# Shaping a minibinder against a Flavobacterium DUF1877 protein

The covered surface of this Flavobacterium DUF1877 domain-containing protein combines a hydrophobic patch, acidic helices and loops, and both chain ends. A 71-residue minibinder lies across it with its second and third helices.

Target sequence: MALTGSLYKLSNEELKNQIKNKFSELESLKETADLSYYAIDLLEILNKFSGLGSETVGKIIQGDNSFSPEDGYIGYSSSEEVKINKETILDKITIEKFVEFWETGEQQNFAHTQSQNKTFVLKYFENIKEAYETAVNENMALIFRIG

Starting binder: SAEETEAMRRELLRLVEEAKERWKGKNKSSPAVRRLHGLLDLAAKRLRRTSSAETIRQVRGIFDMVVRMLQ

Structure prediction before any mutation:
Amino acid sequence: MALTGSLYKLSNEELKNQIKNKFSELESLKETADLSYYAIDLLEILNKFSGLGSETVGKIIQGDNSFSPEDGYIGYSSSEEVKINKETILDKITIEKFVEFWETGEQQNFAHTQSQNKTFVLKYFENIKEAYETAVNENMALIFRIG
Amino acid sequence: SAEETEAMRRELLRLVEEAKERWKGKNKSSPAVRRLHGLLDLAAKRLRRTSSAETIRQVRGIFDMVVRMLQ
């Protein structure tokens, strides 16, 4: 019932097919990360504390490109975009830096850093980093779904 | 209560639709702006179908973020 985020790994050829069929066959793809309820919390924490700006943060959490399906949100990045985004953006945000963002947010009573969620939000940031590493190693694109 | 939840849903849906109309033509070529419009579309479509207070609260968070960024 609640909104959840997920990432799907696929080849550039499969991505072209999904774009052509308006992402009607996402269920046939391998989910490479589950973000559970926390995709928006990740966006807000990174937007607030990373210093990177919303355009840059959006690329790594929502994708370089967007599509509006009948239900939900879909973004996507080609294998080339995924590699660039990992190397130039995501690799520079270490787990340790993200923990620092979290702790600053807690100190400031930021709404998206509720202490009961810390373990989950940190785990889901790790899931994104792992998904990007795997996708780059396999020369794969990513689809980002919220919904 | 279910009545309170429905009132919240209707009010938030009204706000989301107003935001979609206010920024309908803003910078269509910007990927960042298109992603924010994508989130408004998600919000409106989900609010039309949900009775869940948790979902409405999540959509409120999305809406607040999007409005902040489009201003």

All structures and binding changes here are computed predictions, not experimental observations. Each mutant is made from the current lead, initially the starting binder, and compared with it. Residues are the binder's unless marked as the target's.

## L39->Q

What does L39->Q do in helix 2?

Result: Predicted affinity falls sharply. L39 rests against target Y73, and the mutant cannot be placed reliably. A polar amide probably suits this hydrophobic spot poorly.

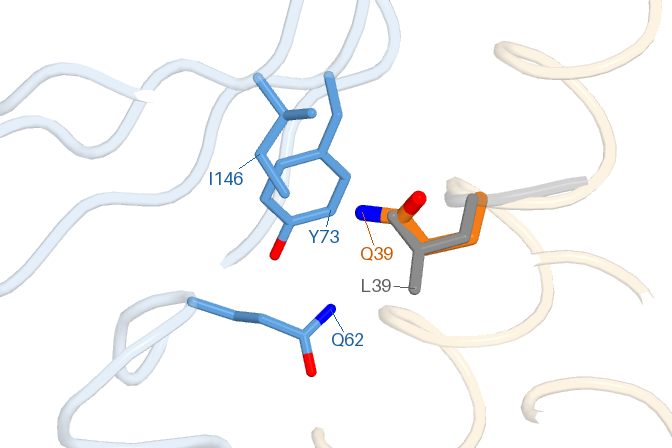
L39->Q near target Q62, Y73 and I146, with the old side chain gray, the new orange and target residues blue. In every panel, a dashed line is a polar contact in that particular model; some don't hold up in repeat predictions, and the text doesn't count them.

## L39->F/D41->G/R68->G

How does L39->F/D41->G/R68->G, spanning helices 2 and 3, fare?

Result: It is predicted to weaken binding greatly, leaving the pose uncertain. The glycines remove D41's hydrogen bond to target S68 and R68's salt bridge to target E44, while phenylalanine adds bulk near target Y73. Any of these could be responsible.

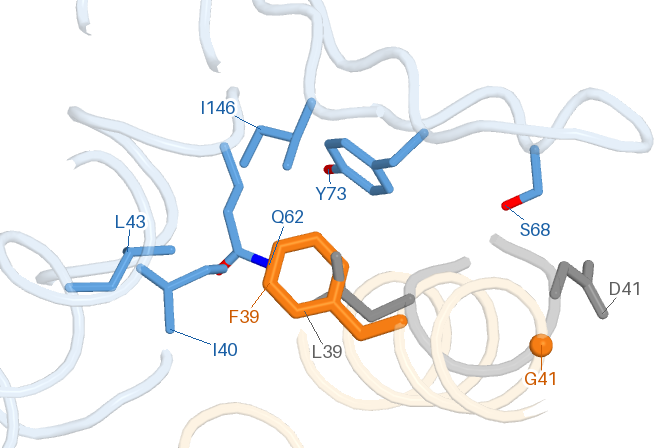
L39->F/D41->G near target S68, Y73 and I146.

## L42->A

What follows from shortening a helix 2 side chain with L42->A?

Result: Predicted affinity falls steeply. L42 nestles against target L3, G72, Y73 and I146. No dependable complex emerges with alanine, suggesting that the starting binder relies on this packing.

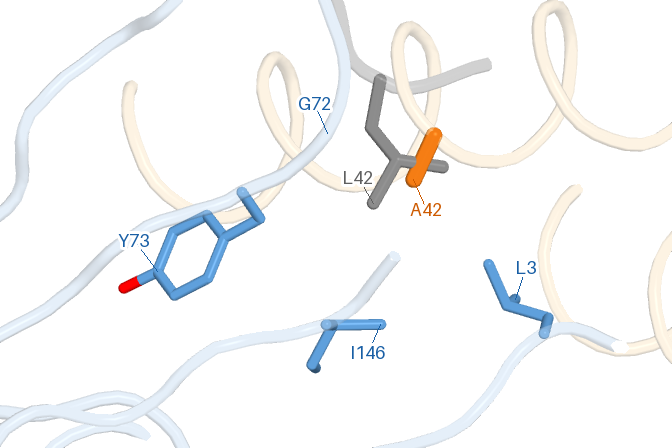
L42->A beside target L3, G72, Y73 and I146.

## K45->D

What does reversing a helix 2 charge with K45->D do?

Result: Binding is predicted to weaken greatly. K45 hydrogen-bonds to the backbone of target P69 and lies against target E70. Aspartate's placement is unresolved, but this acidic loop plausibly repels it.

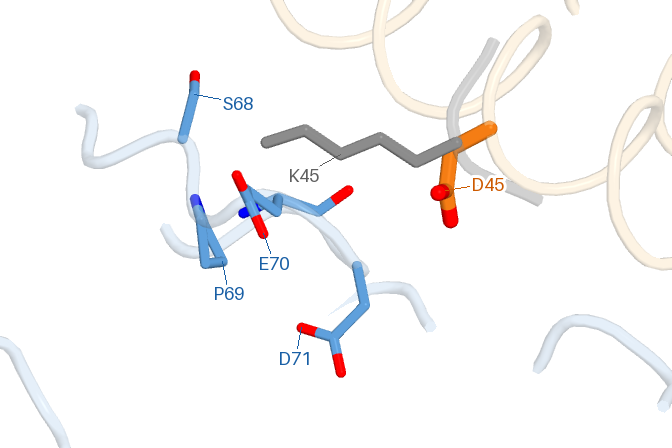
K45->D beside target S68, P69, E70 and D71.

## R49->E/E54->F/Q58->I

How does R49->E/E54->F/Q58->I compare?

Result: Predicted affinity falls sharply, with no trustworthy pose. The changes remove R49's salt bridge to target D71 and Q58's hydrogen bond to the backbone of target L3, and replace E54 beside target A2. Their effects cannot be separated.

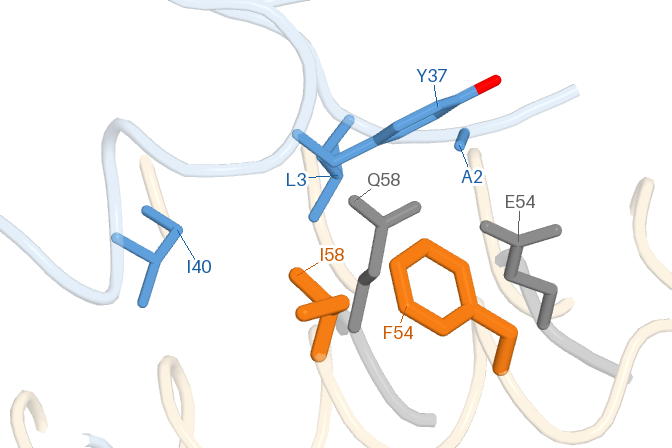
E54->F/Q58->I near target A2, L3, Y37 and I40.

## I62->Q

What happens with I62->Q in helix 3?

Result: Predicted affinity rises greatly. Glutamine keeps isoleucine's contact with target I40 and also reaches target L3, hydrogen-bonding to its backbone. This bond may explain the gain, although contacts also shift along helix 2. The mutant becomes the current lead.

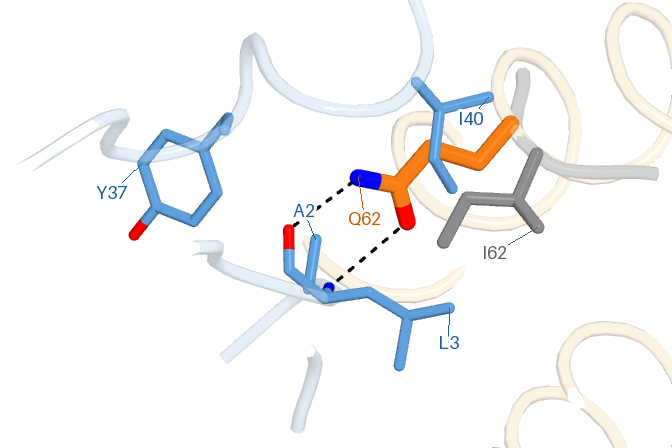
I62->Q near target A2, L3, Y37 and I40.

## Q62->L

How does Q62->L fare at the same position?

Result: It is predicted to weaken binding substantially. Leucine touches target I40 but loses both the packing and the hydrogen bond with target L3, supporting a specific role for the amide. Q62 stays.

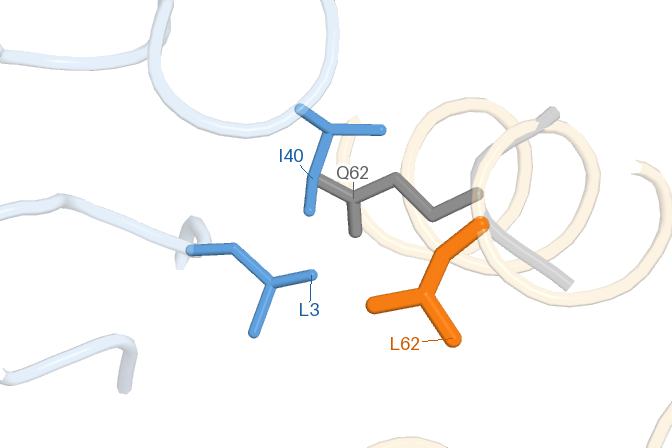
Q62->L beside target L3 and I40.

## M65->D

What does M65->D do in helix 3?

Result: Predicted affinity falls steeply. Methionine lies against target I40, D41, E44 and H112. Aspartate hydrogen-bonds to that histidine, but repulsion from the two acids probably outweighs the bond.

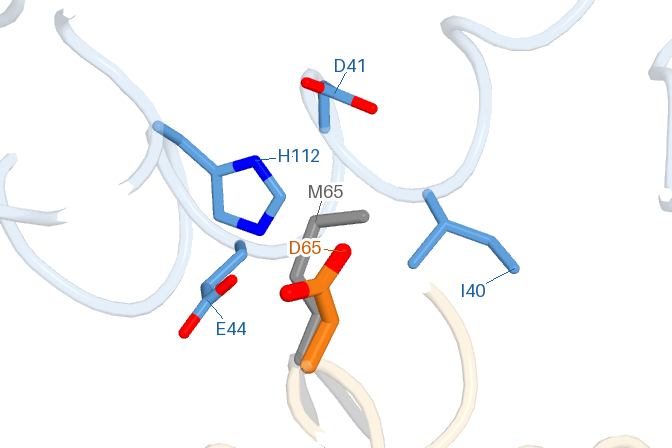
M65->D among target I40, D41, E44 and H112.

## M69->T

What about M69->T, near the end of helix 3?

Result: Binding is predicted to weaken greatly, and the pose becomes doubtful. M69 contacts target L43, E44 and N47, which the short, branched threonine may fail to reach.

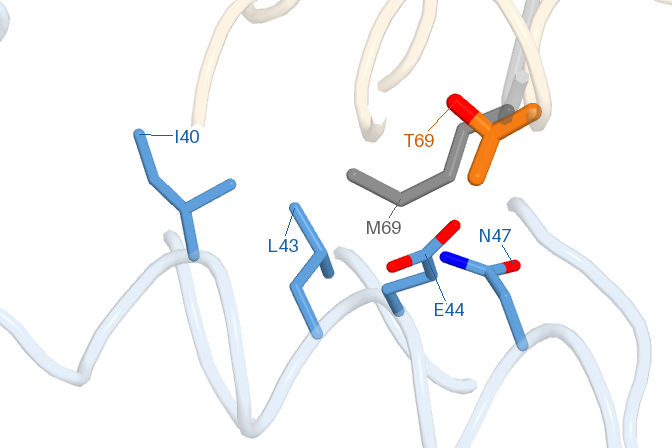
M69->T near target L43, E44 and N47.

## K20->M/N27->A/Q58->G

How does K20->M/N27->A/Q58->G, in helices 1 and 3, compare?

Result: Predicted affinity rises, and all three changes enter the current lead. Positions 20 and 27 make no lasting target contact before or after, while G58 only grazes target A2, where glutamine packed. The contacts do not explain the gain.

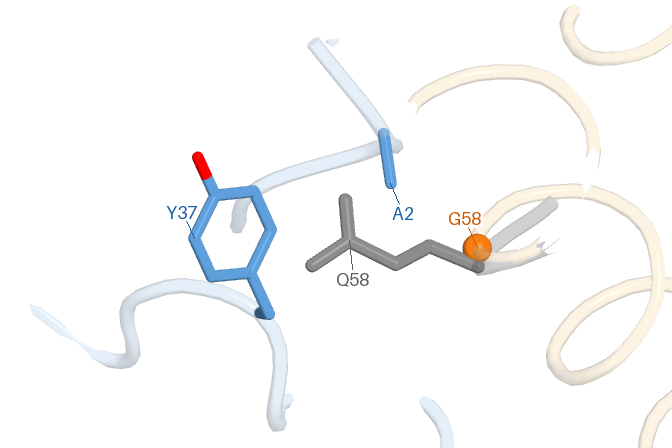
Q58->G beside target A2 and Y37.

## R34->H

What does R34->H do in helix 2?

Result: Predicted affinity is essentially unchanged. Histidine hydrogen-bonds to target S66, which arginine merely brushes, but the bond may only replace one with water. R34 stays.

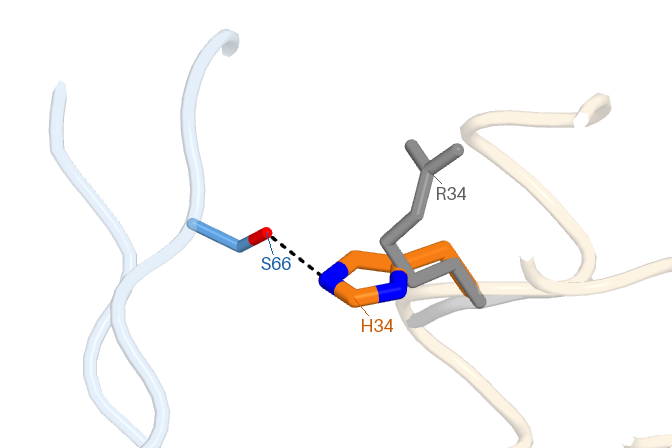
R34->H beside target S66.

## V66->L

What comes of V66->L in helix 3?

Result: Predicted binding holds about level. The longer leucine settles against target I40, which valine scarcely reaches, with no evident benefit. V66 stays.

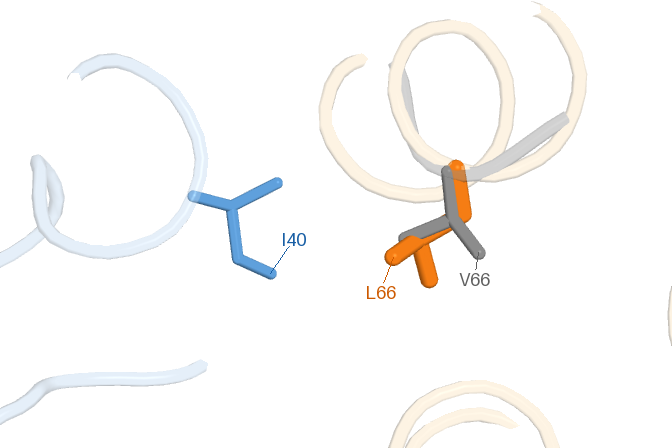
V66->L beside target I40.

## L42->A in the current lead

How does L42->A fare in a binder now carrying M20, A27, G58 and Q62?

Result: It is predicted to strengthen binding and is carried forward. Alanine keeps contact with target G72 but gives up target L3 and I146. Meanwhile D41 and K45 gain hydrogen bonds to target S68, and R35 and K45 each lose one to the target's backbone.

The same change sharply lowers the starting binder's predicted affinity. Perhaps Q62 now holds target L3, freeing helix 2 to resettle, but no mutant isolates this.

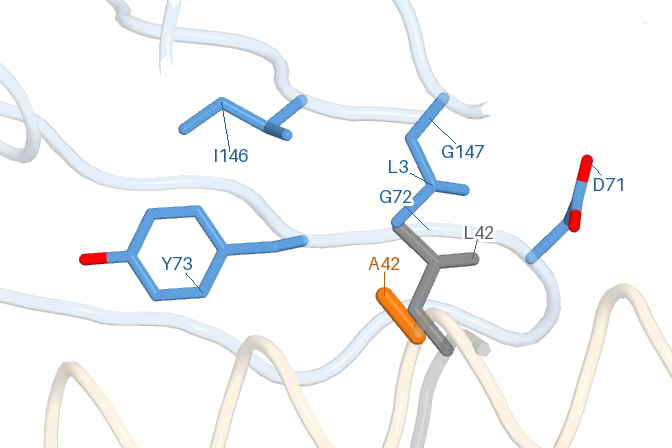
L42->A near target L3, G72, Y73 and I146.

## P31->Y/R46->Y/R49->N

What does P31->Y/R46->Y/R49->N do along helix 2?

Result: Predicted affinity falls sharply, with no reliable placement. P31 rests on target E55, and both arginines form salt bridges with target D71. Losing their charge is a plausible cause, though the proline change may contribute.

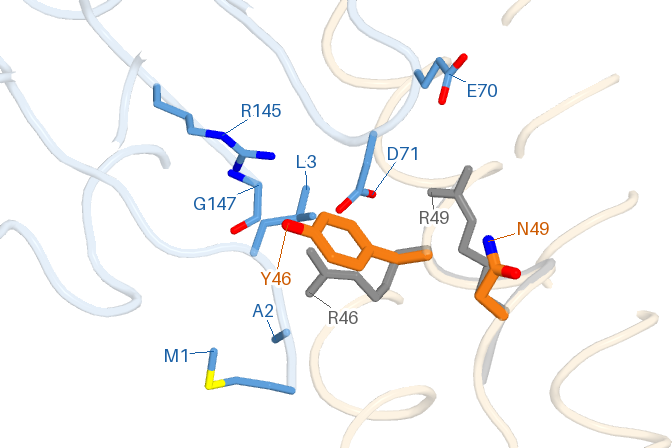
R46->Y/R49->N near target M1, E70, D71 and G147.

## M65->F

How does an aromatic ring fare with M65->F?

Result: Predicted affinity falls. Phenylalanine meets target I40, D41, E44 and H112 just as methionine does, so the contacts offer no explanation. A flexible chain may simply fit better.

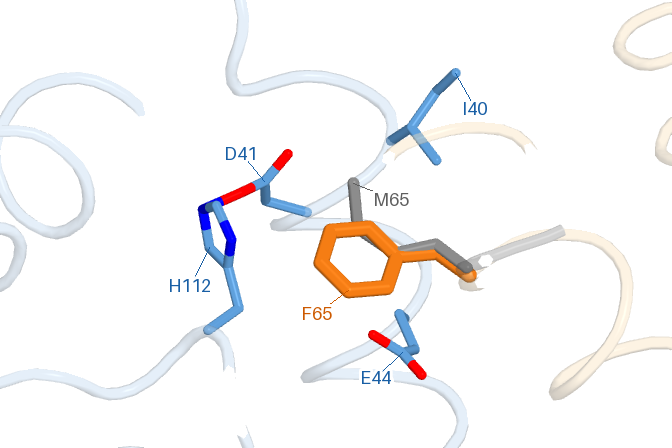
M65->F among target I40, D41, E44 and H112.

## R46->K

What does R46->K, which keeps the charge, do?

Result: Predicted affinity hardly moves. Lysine retains the hydrogen bond to target M1's backbone and packing against target L3. Arginine's salt bridge to target D71 and backbone bonds to target A2 and G147 disappear, so they seem dispensable here. R46 stays.

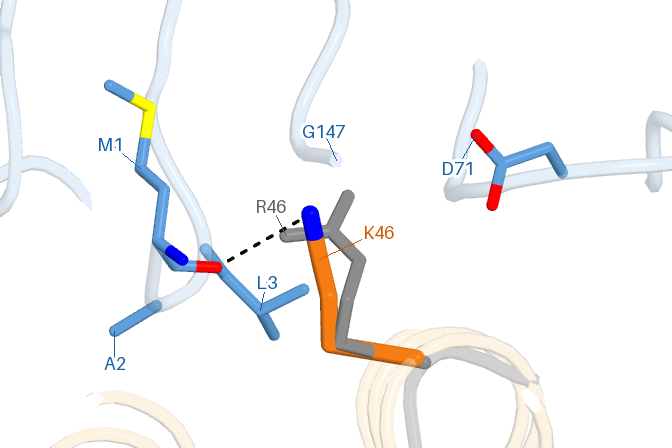
R46->K near target M1, A2, L3, D71 and G147.

## R34->A/R35->E/M65->D

How does R34->A/R35->E/M65->D compare?

Result: It is predicted to weaken binding greatly and yields no convincing complex. R34 only skims target S66, but R35 pairs with target E55, which glutamate would likely repel. M65->D alone is very costly in an earlier lead, so the reversal's share is unknown.

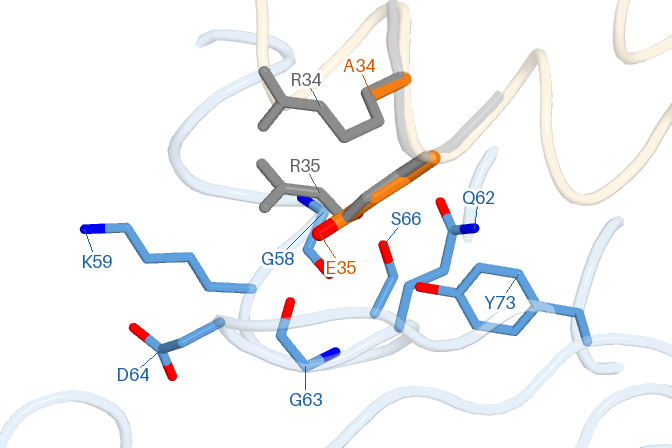
R34->A/R35->E near target G58, Q62, G63 and S66.

## R46->I/G58->F/R68->K

What follows from R46->I/G58->F/R68->K?

Result: Predicted affinity falls. I46 touches target A2 and L3 but lacks arginine's hydrogen bonds and salt bridge, and K68 does not keep the bridge to target E44. F58 adds packing against target A2 and Y37. The polar losses may dominate, but no change is isolated.

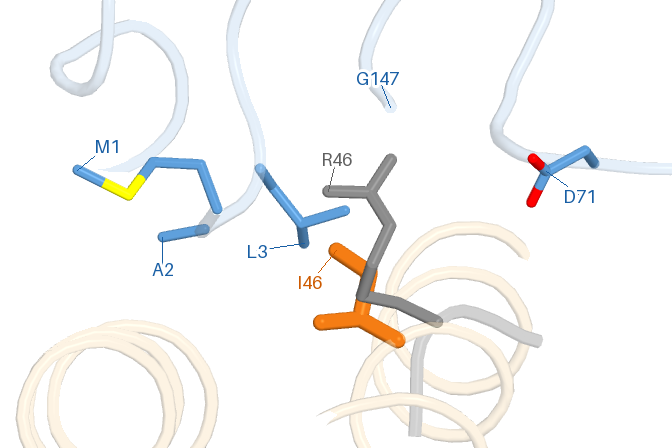
R46->I near target M1, A2, L3, D71 and G147.

## L39->F

What does L39->F do alone?

Result: Binding is predicted to weaken greatly. Leucine fits among target I40, Q62, Y73 and I146. The mutant's pose is unsettled, but the ring is probably too bulky for this space.

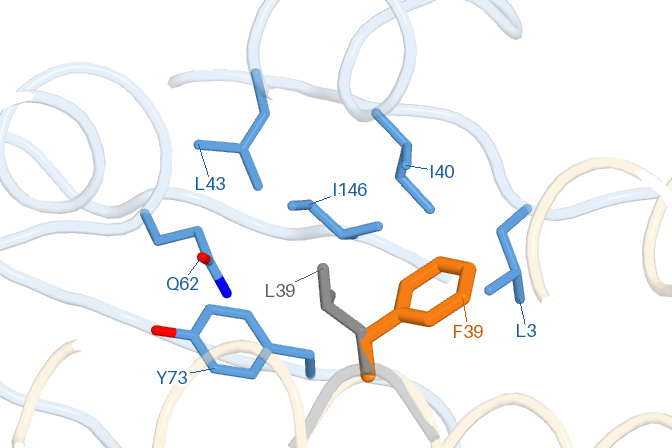
L39->F among target I40, Q62, Y73 and I146.

## What this target wants from a binder

The best design carries K20->M/N27->A/L42->A/Q58->G/I62->Q. Its predicted affinity is far above the start's, and its interface is modelled with confidence.

Final binder: SAEETEAMRRELLRLVEEAMERWKGKAKSSPAVRRLHGLLDAAAKRLRRTSSAETIRGVRGQFDMVVRMLQ

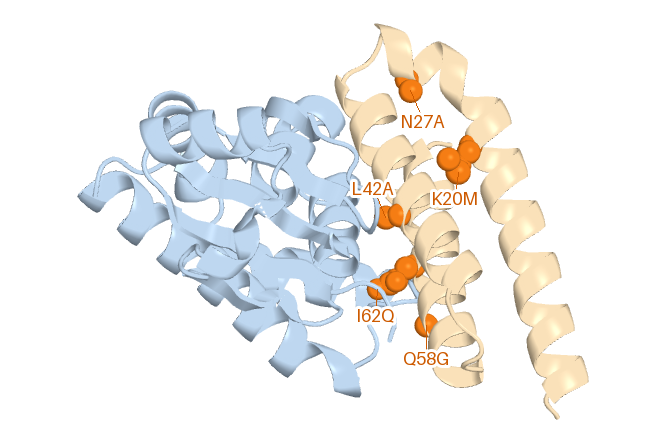
The final complex, with the target pale blue, the binder pale orange and side chains that differ from the start as orange spheres.

The predictions favor leucine at 39 in the target's hydrophobic patch, glutamine at 62 to bond with the backbone of target L3, and flexible methionines at 65 and 69 along the helix bearing target I40 and E44. They also favor positive residues facing the target's acids: K45, arginine or lysine at 46 and, judging only from combined changes, R35, R49 and R68. Position 42 depends on context, with leucine preferred in the starting binder and alanine once the other retained changes are present.

They disfavor aspartate at 45 or 65, glutamine or phenylalanine at 39, a ring at 65, threonine at 69, and isoleucine or leucine at 62. Extra contacts alone, as at 34 and 66, need not raise predicted affinity.